Interviewer: The target is a Shigella T3SS effector of the OspC family, possibly a single domain of it: NNKVTDKKMAHQALAYSLGNKKADIALYLLSKFNFTKQDVAEMEKMKNNRYCNLYDVEYLLSEDGANYKVLEYFINNGLVDVNKRFQKANSGDTMLDNAMKSKDSKTIDFLLKNGAVSGKRFGR

The starting antibody Fv, numbered sequentially along its heavy (H:) and light (L:) chains, is: VH: QVQLVESGGGVVQPGRSLRLSCASSGFTFSNYHMHWVRQPPGKGLEWVAFISKSGENKYYSDSVKGRFTISRDNSKNTVYLQMNSLRAEDTALYYCARDSPYLSVTSVFDYWGQGTLVTVSS VL: EIVLTQSPSSLSASVQDRVTITCRASQVGNNEVAWFQQKPGKAPKLLIYAADNLHSGVPSRFRGSGSGTDFTLTISSLQPEDFATYYCQQDDGETITFGGGTKVDIK

In silico complex, binder last:
Amino acid sequence: NNKVTDKKMAHQALAYSLGNKKADIALYLLSKFNFTKQDVAEMEKMKNNRYCNLYDVEYLLSEDGANYKVLEYFINNGLVDVNKRFQKANSGDTMLDNAMKSKDSKTIDFLLKNGAVSGKRFGR
Amino acid sequence: QVQLVESGGGVVQPGRSLRLSCASSGFTFSNYHMHWVRQPPGKGLEWVAFISKSGENKYYSDSVKGRFTISRDNSKNTVYLQMNSLRAEDTALYYCARDSPYLSVTSVFDYWGQGTLVTVSS
Amino acid sequence: EIVLTQSPSSLSASVQDRVTITCRASQVGNNEVAWFQQKPGKAPKLLIYAADNLHSGVPSRFRGSGSGTDFTLTISSLQPEDFATYYCQQDDGETITFGGGTKVDIK
């Protein structure tokens, strides 16, 4: 099935663009493919992807160097839970924790407006 | 064997410029936010500047804002402090400090260099 | 910006005394205060992070505590090697400040 194969290749490309901080490629892929929350879940399970092996997608969206417009797209389209606690690198932290650590005030403000909380609020 | 080695300090006249460097080894430099912290002779510690691991986020103490610029080159494992319009009150030992990403969501300096001395006098 | 006020500014104590150093923040922050030890001619060394966590390799006689605006570093049994100046530090998300330091002299 060419559409299924194209979508799987798009998952790999999106993960690499998020990890390599290639926002223009990430936004292009997002505009060309109808990514859903299920697609993000499938991306996080990919075993042959260096970035998804080490990091939650939410980590990649919010770490220092991530592009604000990419994060905005994922949040506004319901592709990720703003308060998902990381299960890989920096387990227990949230996207807000990443933004606070890097002192990214614009991302902090956006996440707070969308109901973000620190992983510290869930207990340590 | 984390190492941070500052250089570029010296004696300069007020109004002049200096550029400090901090060379790092023994860790993956590009994974760490970095800071400059200074200590005037016989006095306490004063934070000077922050730079995020990507270099995209930079913050400065009010005492240096507009005069100092922090930067980094991840390919050279080095952080820099460009100090312009130097004043007598900038006289201090300048430390490079590594910010641990694992200990706290706020800045925690787990390793420091030995410092480079900047003396600003007429 | 959050101003940290340490007290006392200096103290003298005997070996095996309990020593308590306080750090008061000008306003409530995130409770993530760090403590550093600095010996003459040396760079600061991290002792305590996030108010009460002992950094790796630091002797267990050091203890951090506190929340809100009041934070404490306690040395339960002062040793000769603990002669140093101690600093508290906070990060309010934008700027970082240190306390003024507490010099500990051993009698």

Designer: However plausible, all the structures and binding effects here are computed, not measured.

Interviewer: What happens with H:H33W+H:S54N?

Designer: Predicted affinity is far lower. In the reference, our best design so far, H:H33 lies against target D64, K101 and S102 and hydrogen-bonds to the K101 backbone, while H:S54 hydrogen-bonds to D64. The candidate has no reliable pose. Larger side chains may crowd this polar site, but either edit could be responsible.

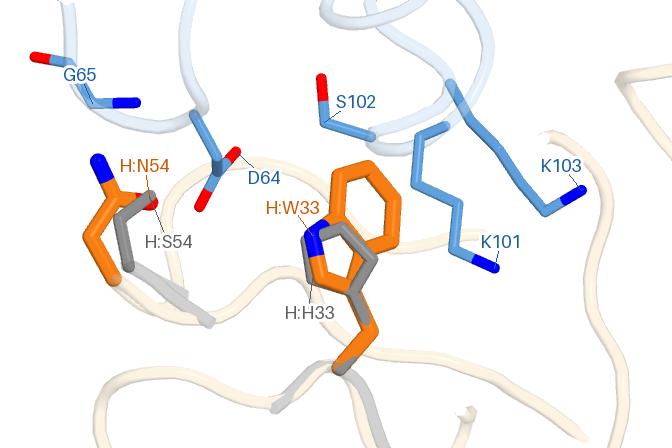
H:H33W+H:S54N laid onto the reference pose near target D64, K101 and S102, with old side chains gray, new ones orange and target residues blue. Each close-up shows one of several predicted models, with close polar atoms joined by dashes; the text counts only contacts that most of the models share.

Interviewer: And L:E32Y+L:G93D?

Designer: It ranks worse. Originally, L:E32 only grazes target K120 and L:G93 grazes target K103. The model cannot place the candidate confidently, and such light contacts don't explain the drop.

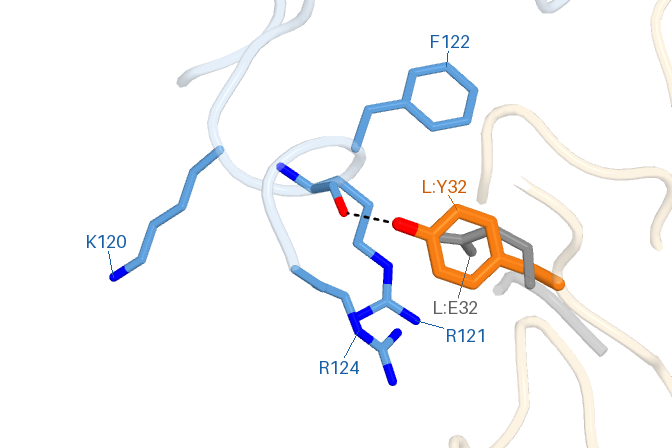
L:E32Y with target K120, R121, F122 and R124.

Interviewer: How does H:S52M+H:S107L fare?

Designer: The modelled interaction gets much weaker, with no dependable pose. H:S52 hydrogen-bonds to target D64, which methionine's side chain cannot do in the same way, while H:S107 just brushes target K101 and K103. I suspect the first edit, but cannot separate them.

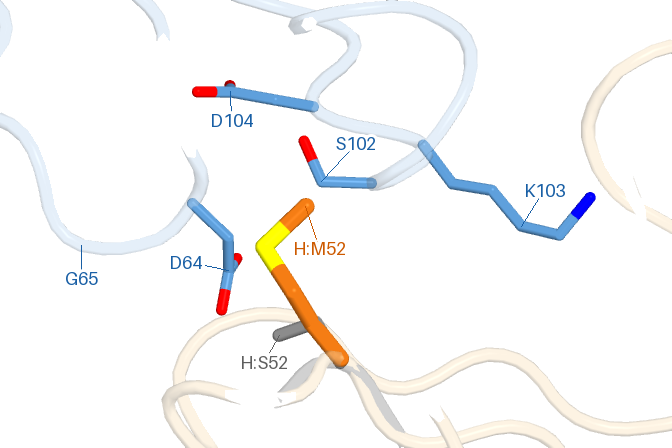
H:S52M laid onto the reference pose near target D64, S102 and K103.

Interviewer: What about H:S52R alone?

Designer: This candidate is predicted to bind far worse, and its placement is uncertain. Arginine could in principle pair with target D64, but it is long, like methionine. The position probably needs a small hydrogen-bond donor.

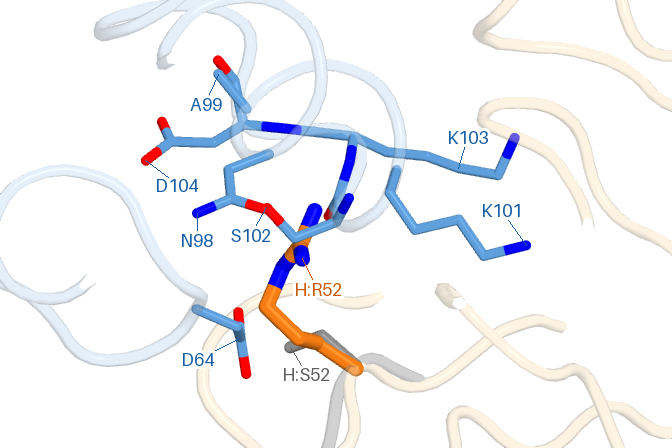
H:S52R laid onto the reference pose among target residues including D64, K101 and S102.

Interviewer: What does L:D91N do?

Designer: By the model, it is less likely to bind. L:D91 forms a salt bridge with target K103, and the candidate finds no convincing pose. Asparagine keeps roughly the same shape without the charge, so the charge appears to matter.

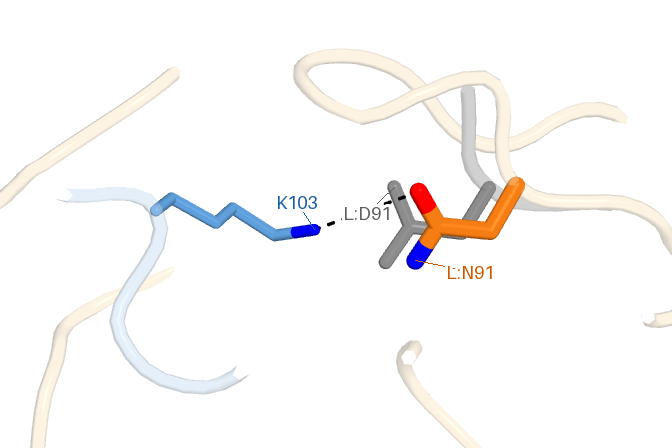
L:D91N beside target K103.

Interviewer: And H:S54G+H:S100E?

Designer: It ranks far worse and cannot be positioned reliably. Glycine removes the H:S54 hydroxyl that bonds to target D64. H:S100 meets target K101 through its backbone, which glutamate might disturb. Neither edit is isolated.

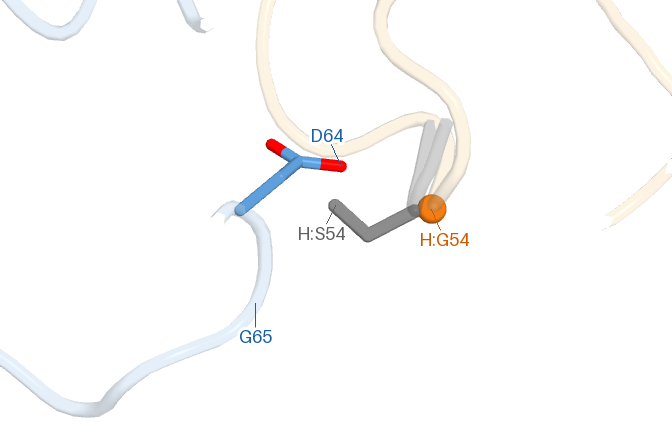
H:S54G with target D64 and G65.

Interviewer: What comes of H:Y59W?

Designer: Predicted affinity is higher, and this becomes the reference. Like tyrosine, tryptophan rests on target K103 and hydrogen-bonds to its backbone. Nearby H:N57 now touches K103 too. The broader ring may cover the lysine's hydrocarbon stretch better while still supplying a donor.

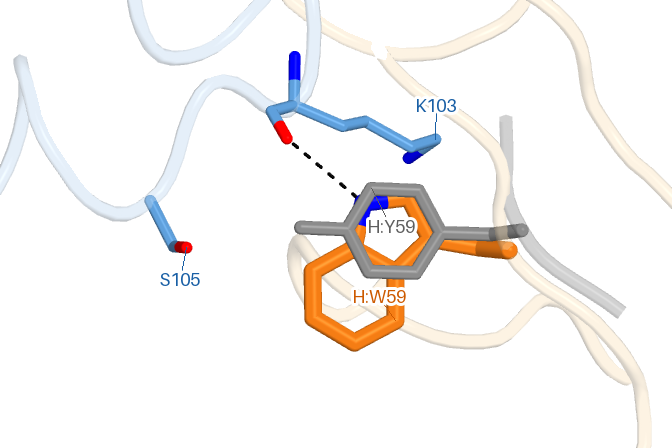
H:Y59W with target K103 and S105.

Interviewer: How about H:E56S+L:E94F?

Designer: The modelled interaction gets stronger, so both edits join H:Y59W in the reference. H:E56 sits close to the like-charged target D64, whereas neutral serine lightly touches D64 and G65. L:E94 hardly reaches target K103, but phenylalanine nestles against K103, S105 and I108. H:W59 also gains contact with S105, and the L:G93 backbone bonds to K103. Reduced repulsion and added packing could both help.

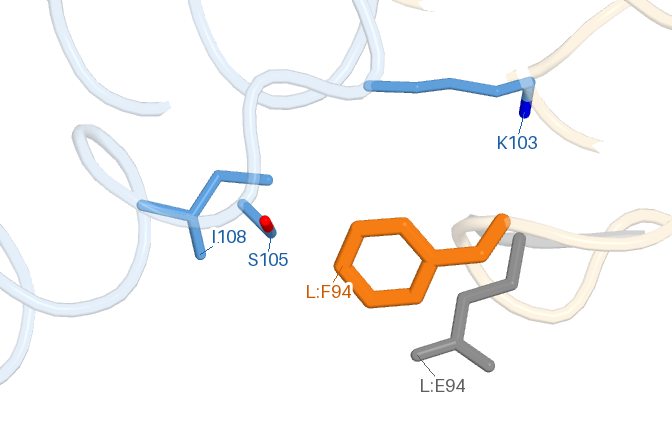
L:E94F with target K103, S105 and I108.

Interviewer: What is the result of H:F50G+H:L103W?

Designer: It is far less likely to bind, by the model, and no trustworthy pose emerges. Glycine removes the H:F50 ring that presses on target S102 and K103, perhaps leaving a hollow. H:L103 has no consistent target contact, though tryptophan there could still alter its loop.

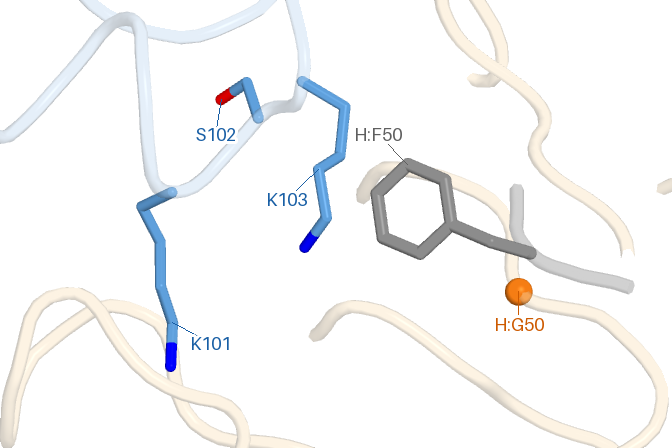
H:F50G near target K101, S102 and K103.

Interviewer: And H:D99W+H:Y102R?

Designer: It ranks about the same, so the reference stays. H:D99 trades its salt bridge with target K101 for tryptophan packing, and H:P101 and H:V105 also settle against that lysine. H:Y102 skims target N90, while arginine makes no lasting contact. H:H33 loses its packing on target D64 and S102, and H:S100 its backbone bond to K101. Gains and losses may cancel.

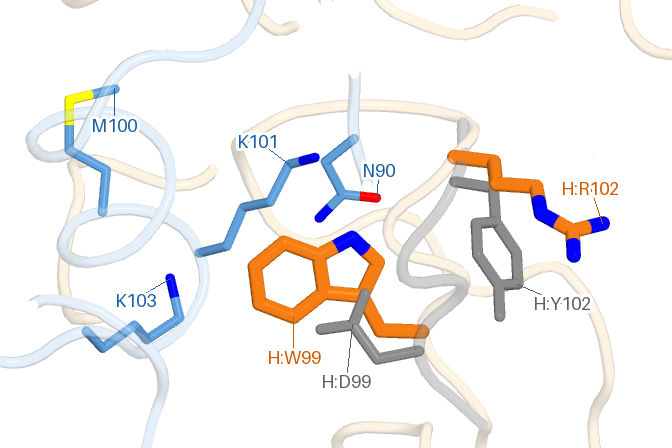
H:D99W+H:Y102R with target N90, M100, K101 and K103.

Interviewer: What does H:F50S give?

Designer: Much lower predicted affinity, without a credible pose. This single edit suggests that the ring against target S102 and K103 matters in itself, since a small polar side chain cannot fill its space.

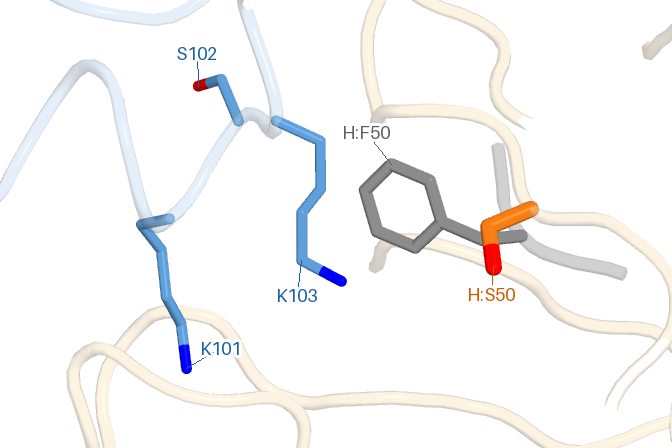
H:F50S near target K101, S102 and K103.

Interviewer: And H:F50I?

Designer: That candidate is also predicted to bind far worse, again with no settled pose. Isoleucine is hydrophobic, but shorter and branched. Together with glycine and serine, it suggests that target S102 and K103 need phenylalanine's size and flat face here.

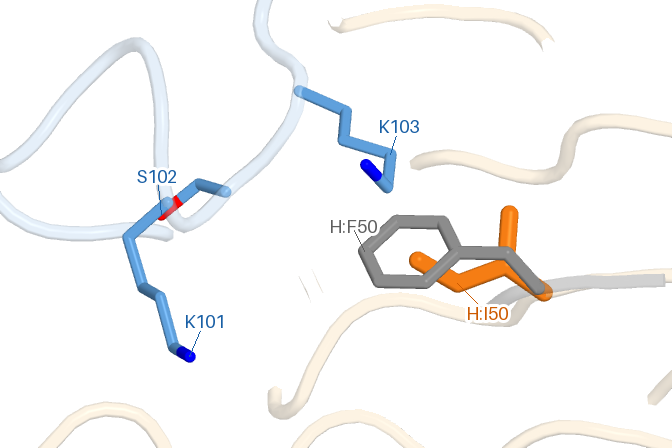
H:F50I laid onto the reference pose near target K101, S102 and K103.

Interviewer: What happens with H:S104G+L:F94M?

Designer: The modelled interaction gets weaker. H:S104 has a backbone hydrogen bond to target K101, whereas glycine only brushes K101 and D93. Methionine at L:94 keeps the packing on target S105 but loses K103 and I108. Elsewhere, L:E32 gains contact with target K120, and H:S54 stops packing against target D64. Losing either the ring or the backbone bond could account for the result.

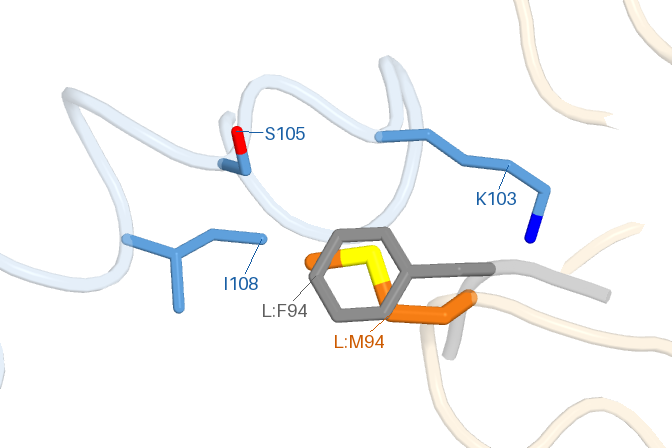
L:F94M with target K103, S105 and I108.

Interviewer: And H:V105G+H:F109M?

Designer: It is predicted to bind better, and both edits are kept. H:V105 leans on target D97 and M100, while glycine instead bonds to target K101 through its backbone. The backbones of H:P101 and H:L103 also bond to K101, and that of H:P101 to target N90. Lost are the H:D99 salt bridge, the H:S100 backbone bond and the H:H33 packing, all with K101. Glycine may let CDR-H3 refold around this lysine. Neither residue at H:109 steadily touches the target, but an indirect contribution remains possible.

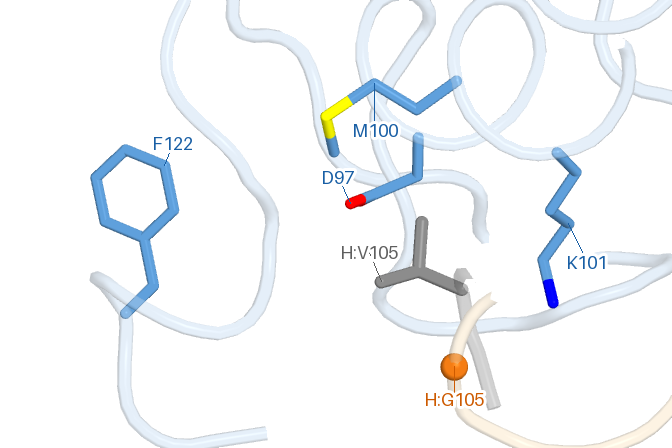
H:V105G with target D97, M100, K101 and F122.

Interviewer: Which design is best overall?

Designer: That last candidate, carrying H:E56S+H:Y59W+H:V105G+H:F109M+L:E94F. It ranks far better than the start, and its predicted interface is confident.

Its sequence is: VH: QVQLVESGGGVVQPGRSLRLSCASSGFTFSNYHMHWVRQPPGKGLEWVAFISKSGSNKWYSDSVKGRFTISRDNSKNTVYLQMNSLRAEDTALYYCARDSPYLSGTSVMDYWGQGTLVTVSS VL: EIVLTQSPSSLSASVQDRVTITCRASQVGNNEVAWFQQKPGKAPKLLIYAADNLHSGVPSRFRGSGSGTDFTLTISSLQPEDFATYYCQQDDGFTITFGGGTKVDIK

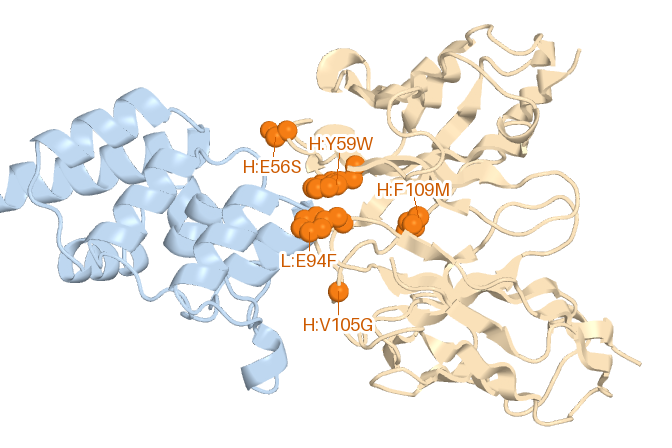
The final complex, with the target pale blue, the binder pale orange and side chains that differ from the start as orange spheres.

Interviewer: So what does this target want from a binder?

Designer: The predictions favor an interface built around target D64, K101 and K103. For D64, they favor compact hydrogen-bond donors at H:S52, H:S54 and H:N57, with H:K53 pairing with neighboring target E63 and probably a neutral residue at H:56.

Target K103 appears to want both a negative charge, from L:D91, and aromatic cover, from H:F50, H:W59 and L:F94. That last ring also reaches target S105 and I108.

Target K101 is held largely by the CDR-H3 backbone, including H:G105, while H:H33 bonds to its main chain. The H:D99 salt bridge seems dispensable when other contacts replace it. In the final model, L:E32 also pairs with target K120.

The predictions argue against long side chains at H:52, smaller nonaromatic ones at H:50, and neutralizing L:D91. Changes to H:H33 or H:S54 also warrant caution, though that evidence comes only from paired edits.